Side-chain swaps in a nanobody against a DUF3606 protein

The target is a DUF3606 domain-containing protein from Xanthomonadales: MNERRTVVSPLRMPAQSTDRIDLSSHWELTYWATQWGVSPEQIVRAVASVGTNLRLVRRECAAVRSLRV

The starting nanobody, numbered sequentially along the chain: DVQLVESGGGSVQAGGSLRLSCAASGRNIGIKLAAWFRQAPGKEREFVVAISDAFGIISYADSVKGRFTISVDNAKDTVYLQMNSLKPEDTAVYYCAAIILNLGTGEERHYWGLGTQVTVSS

Folding the sequences together gives this model.
């Protein structure tokens, strides 16, 4: 069961339209992991390889996930 | 400007240990993420391990789990890789990578070191 991770409270975080992943926010890592169907560890690995650019990280995660099917 | 400098590489017999260090040079910096990669001759660079600052999330490659341990000393801005039970297939150039925050400007950048050679003989 996937619970919605988007926070719509007064803080309105994370900034889902940003071009960077915030490495100081566990909530944001969990949010993107859920959205992309990967683990937070896979996101950390992708960031290690390509930096914090959100689109590059997503692409890196997708490449790993779809290696064979 | 930030520079990552690896040290601690060398030659060791199979079953031995080495400890790699990666010192981040720079003033007023924070390590947000640190990682080690390696590249053997004729092969593509491969992921070894990464650690995220905020939550201590650690992701090891399966080939090194239980043998390698990453750590970060934030007081010294240094990343370590303790490598135990080394095998000939661990022979490679080891590269440090990190996401470094400039605490004065708030800017984060991705850096690579130049690498240090590890050679494991039978």

All structures and binding outcomes here are computed rather than measured.

Q: What do S52->T and I99->L do to the starting binder, our first reference?

A: The mutant is predicted to be neutral. In CDR2, threonine rests on target V44 as serine does. In CDR3, I99 reaches target L23, V47, G51 and T52, while leucine keeps only T52, at no evident net cost.

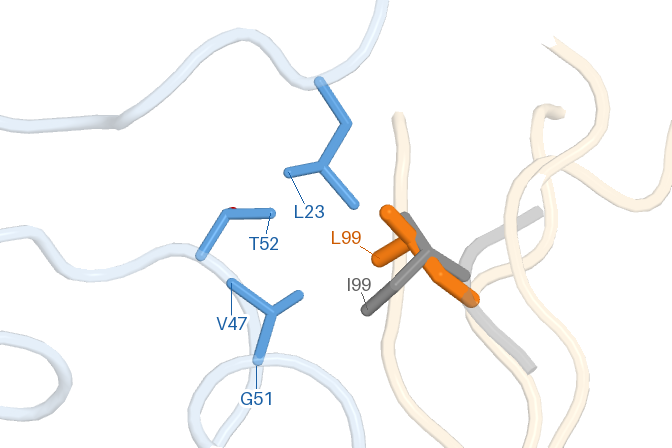
I99->L beside target L23, V47, G51 and T52, with the old side chain gray, the new one orange and the target blue. Only one of the repeated predictions is pictured each time, with dashes for its possible hydrogen bonds; the text counts only contacts that most of the models share.

Q: What about A35->I in CDR1 with A50->L in CDR2?

A: A large predicted loss, with no reliable binding pose. Both alanines graze target A48, and A50 also grazes V44, so larger side chains may not fit against this helix.

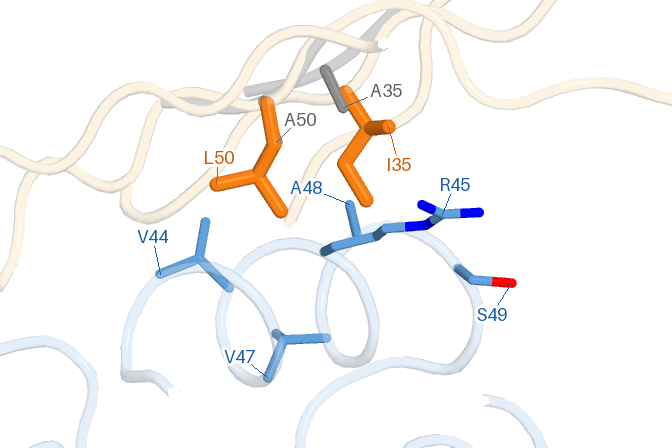
A35->I and A50->L overlaid on the reference pose, near target V44 and A48.

Q: How does S52->D fare with I99->G?

A: The pair is expected to hurt badly, and no convincing complex forms. Aspartate would put a charge against the target's nonpolar V44, while glycine removes the side chain covering L23 and V47. Either could be responsible.

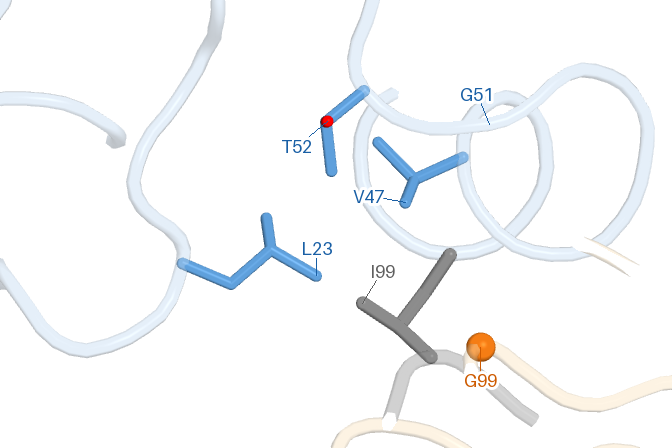
I99->G with target L23, V47, G51 and T52.

Q: What happens with A54->K and S59->D, both in CDR2?

A: No real change is predicted. Lysine trades alanine's contact with target S24 for a brush with L23. Aspartate stays against target E41 and adds a salt bridge to R45, an attraction that the neighbouring like charge may offset.

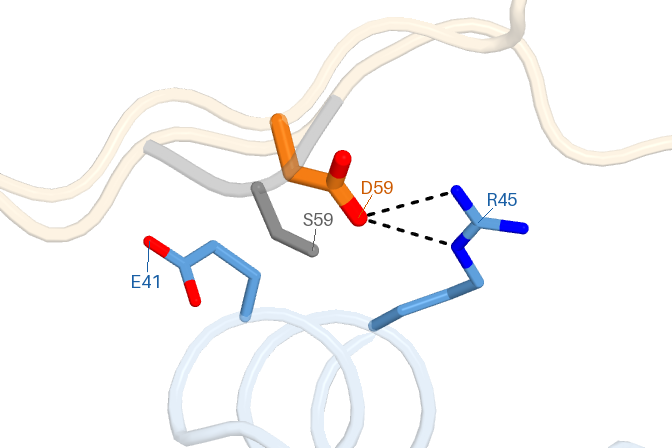
S59->D with target E41 and R45.

Q: And F55->G in CDR2 with H110->Q in CDR3?

A: This is predicted to be neutral. F55 lies across target S25, H26 and L29, whereas glycine only skims H26. Binder A54 may compensate, meeting S25 and H26 and forming a backbone hydrogen bond with L23. H110 hydrogen-bonds to the backbone of target A48 and G51 and leans on S49 through G51; glutamine retains just the A48 bond.

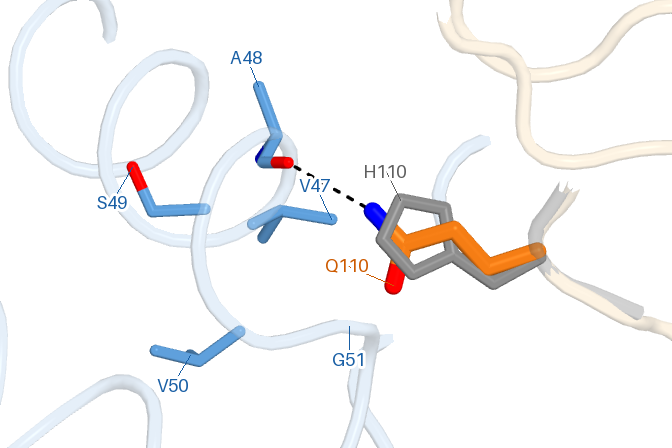
H110->Q near target A48 through G51, with the old binder overlaid on the new pose.

Q: What if K32->E in CDR1 accompanies I99->L?

A: A predicted loss. K32 touches target L23 and hydrogen-bonds to S24, but glutamate finds no lasting partner. L99 again keeps only T52, and binder H110 loses much of its hold. The leucine was tolerated alongside S52->T, which casts suspicion on glutamate without proving the case.

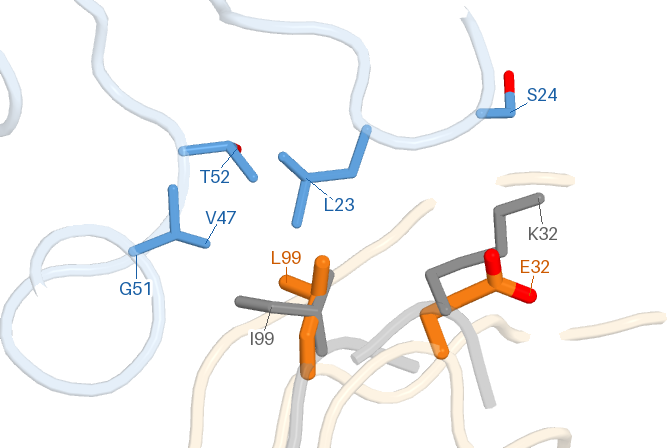
K32->E and I99->L with target L23, S24, V47, G51 and T52.

Q: Does pairing S52->T with F55->Y change anything?

A: Predicted binding stays about level. Threonine again sits on target V44. Tyrosine keeps H26 but gives up S25 and L29, suggesting some latitude at position 55.

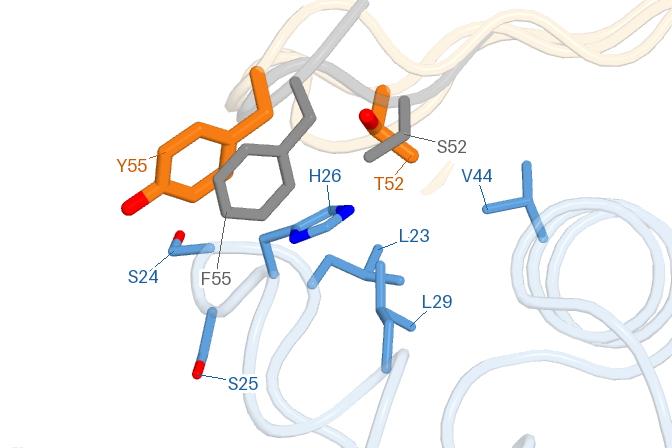
S52->T and F55->Y with target S25, H26, L29 and V44.

Q: What comes of L33->N in CDR1 with S52->R?

A: The mutant is predicted to be strongly deleterious and has no dependable pose. L33 covers a nonpolar patch formed by target L23, V44, V47 and A48. Polar asparagine there and charged arginine beside V44 both seem poor matches.

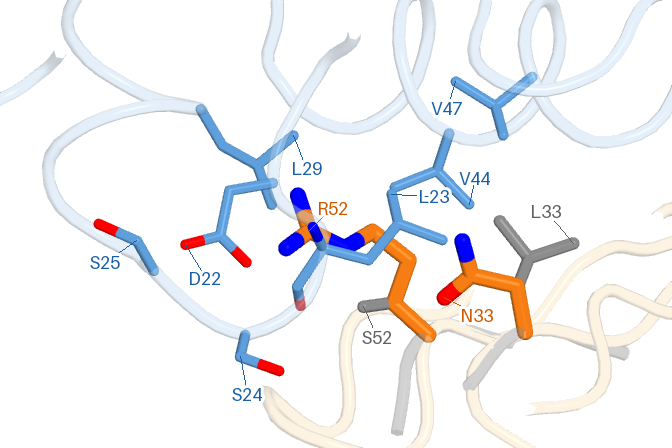
L33->N and S52->R overlaid on the reference pose, near target L23, V44 and V47.

Q: How about K32->L and L33->V?

A: A predicted gain, and this mutant becomes the reference. L32 keeps lysine's contact with target L23 but drops the S24 hydrogen bond. The smaller V33 holds V44, V47 and A48 while releasing L23. Binder E108 in CDR3 now touches L23 and hydrogen-bonds to the backbone of L23 and S24. Those bonds and a more nonpolar neighbour for L23 may both contribute.

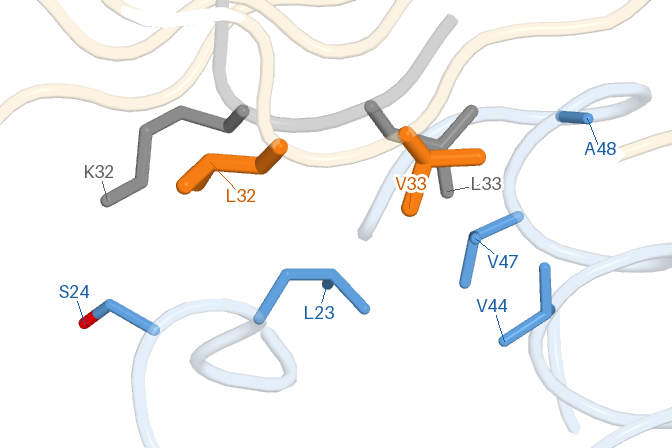
K32->L and L33->V with target L23, S24, V44, V47 and A48.

Q: On this reference, what do F55->Y and E108->R do?

A: They are expected to hurt considerably. Tyrosine hydrogen-bonds to the backbone of target L23 and S25 but leaves L29. Arginine replaces a like-charge encounter with target D22 by a salt bridge, yet forfeits glutamate's bonds to L23 and S24. Tyrosine was tolerated earlier, so those lost bonds may matter, though the background differs.

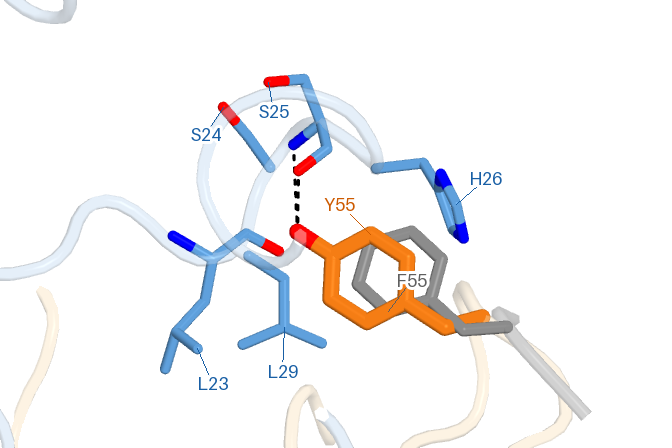
F55->Y with target L23, S25, H26 and L29.

Q: What follows from F55->L with S59->R?

A: A large predicted loss, leaving no trustworthy pose. Leucine removes the ring lying on target H26 and L29. Arginine could pair with target E41, but might crowd the site or repel R45.

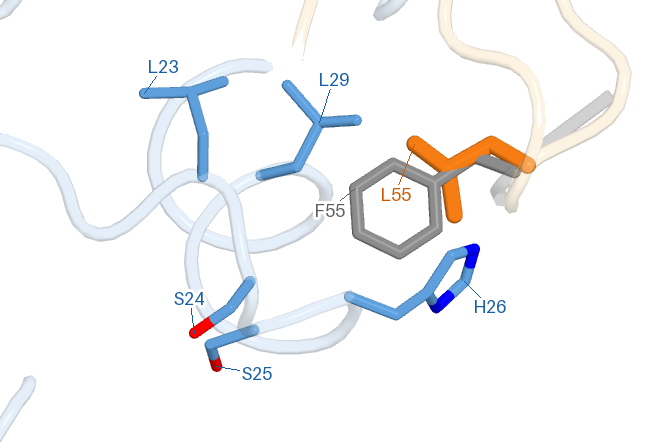
F55->L overlaid on the reference pose, near target S25, H26 and L29.

Q: And F55->I with S59->A?

A: These are predicted to be deleterious. Isoleucine keeps target L23, H26 and L29, exchanging S25 for S24, and alanine still meets E41. Such small differences explain little, although elsewhere binder E108 loses its bond to L23 and V33 slips off V47.

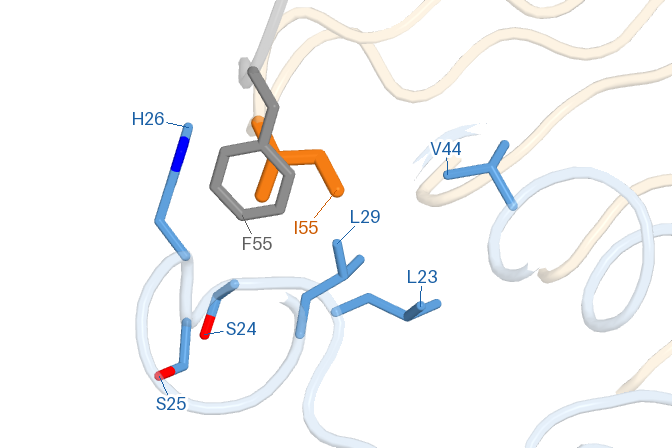
F55->I with target L23, S24, S25, H26 and L29.

Q: What is the effect of G30->R in CDR1 with S52->L?

A: The pair is predicted to be beneficial and is carried into a new reference. Position 30 has no stable target contact before or after. Leucine meets target V44 as serine does, plausibly burying it better, though an indirect role for arginine remains possible. Binder F55 shifts from target L23 to S24, and V33 loses V47.

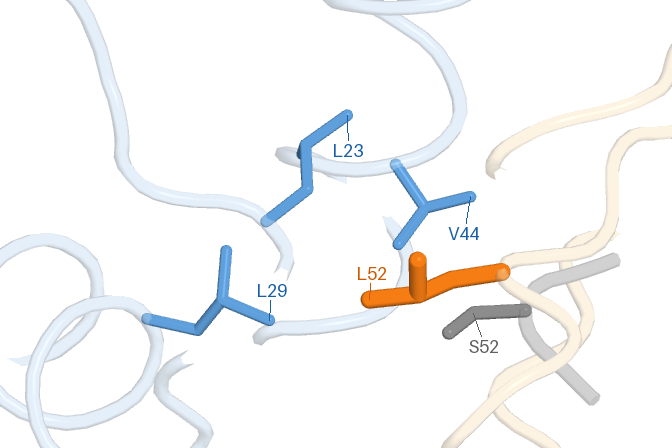
S52->L with target L23, L29 and V44.

Q: How do A50->D and H110->I fare?

A: The predicted loss is severe, with no credible pose. A50 now sits against target V44, an awkward place for a charge. Isoleucine also lacks the polar side chain with which histidine can bond to the target's A48 backbone.

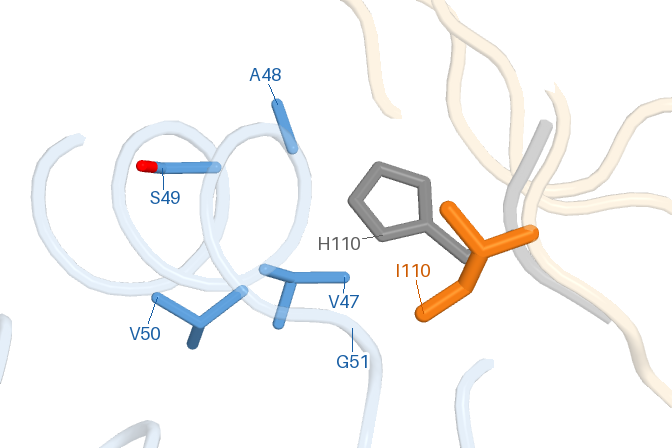
H110->I overlaid on the reference pose, near target A48 through G51.

Q: What about I99->S with H110->L?

A: This is expected to hurt. Isoleucine covers target L23, V47 and G51, while serine merely brushes V47 and T52. Leucine keeps V50 but loses histidine's other contacts, including the A48 hydrogen bond. Either change could account for the result.

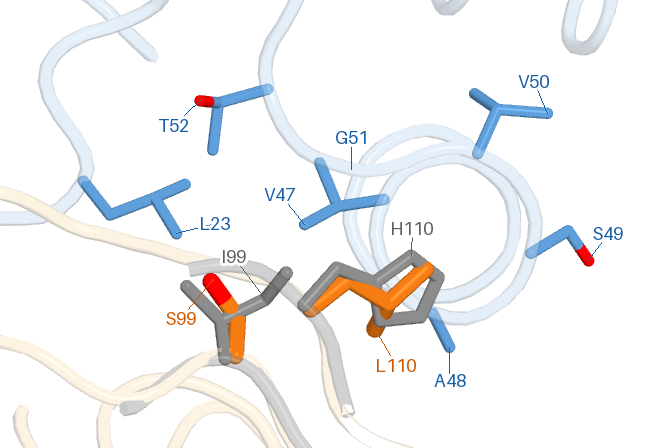
I99->S and H110->L with target L23, V47, A48, V50, G51 and T52.

Q: What happens when F55->S joins H110->I?

A: A large predicted loss. Of phenylalanine's contacts with target S24, S25, H26 and L29, serine keeps only H26. Isoleucine hardly reaches A48 and makes no hydrogen bond. The earlier neutral mutant with G55 and Q110 kept that bond, hinting at its importance.

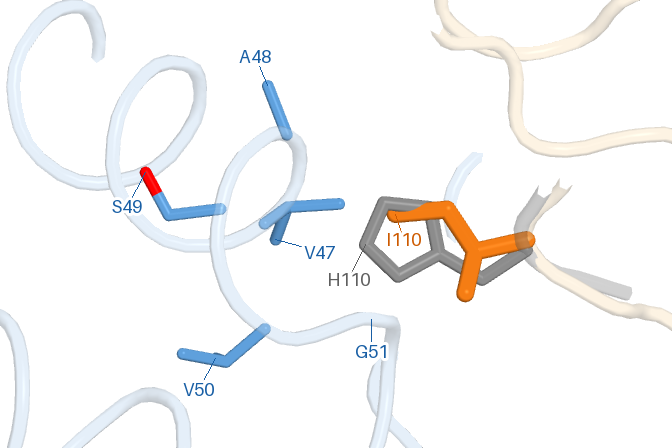
H110->I with target A48, S49, V50 and G51.

The best design carries G30->R, K32->L, L33->V and S52->L, a large predicted gain over the start, with a confidently modelled interface: DVQLVESGGGSVQAGGSLRLSCAASGRNIRILVAAWFRQAPGKEREFVVAILDAFGIISYADSVKGRFTISVDNAKDTVYLQMNSLKPEDTAVYYCAAIILNLGTGEERHYWGLGTQVTVSS

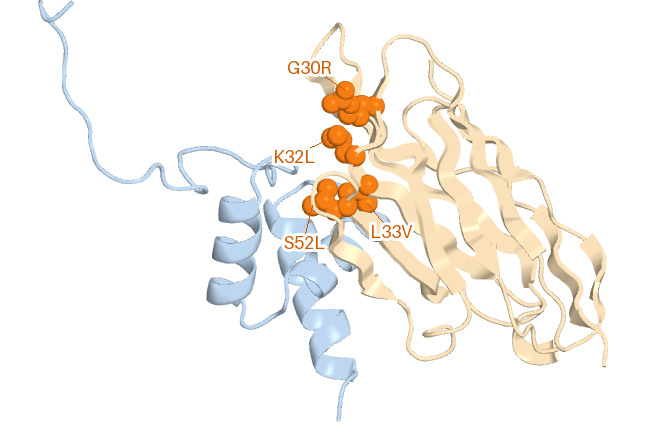
The final complex, with the target pale blue, the binder pale orange and the changed side chains as orange spheres.

What does this target want? The predictions favor nonpolar cover for its L23 loop and the helix bearing V44, V47 and A48, supplied by binder L32, V33, L52 and I99, with small alanines at 35 and 50. Binder F37, F47 and I57, never varied, rest on target A48 and S49, R45, and P40, E41 and V44 respectively. Phenylalanine at 55 covers target S24, S25, H26 and L29, although some mutants tolerate its replacement. Near target E41, the predictions favor a short side chain at 59, serine or aspartate. At 110 they favor a hydrogen-bond donor for the target's A48 backbone, such as histidine or glutamine.

Since swaps always come in pairs, the cautions are inferences. The predictions disfavor charges facing target V44, extra bulk at binder 35 and 50, a polar residue at 33, glutamate at 32, a tiny side chain at 99, arginine at 59 or 108, and aliphatic residues at 110. Neither mutant that adds a salt bridge yields a predicted gain.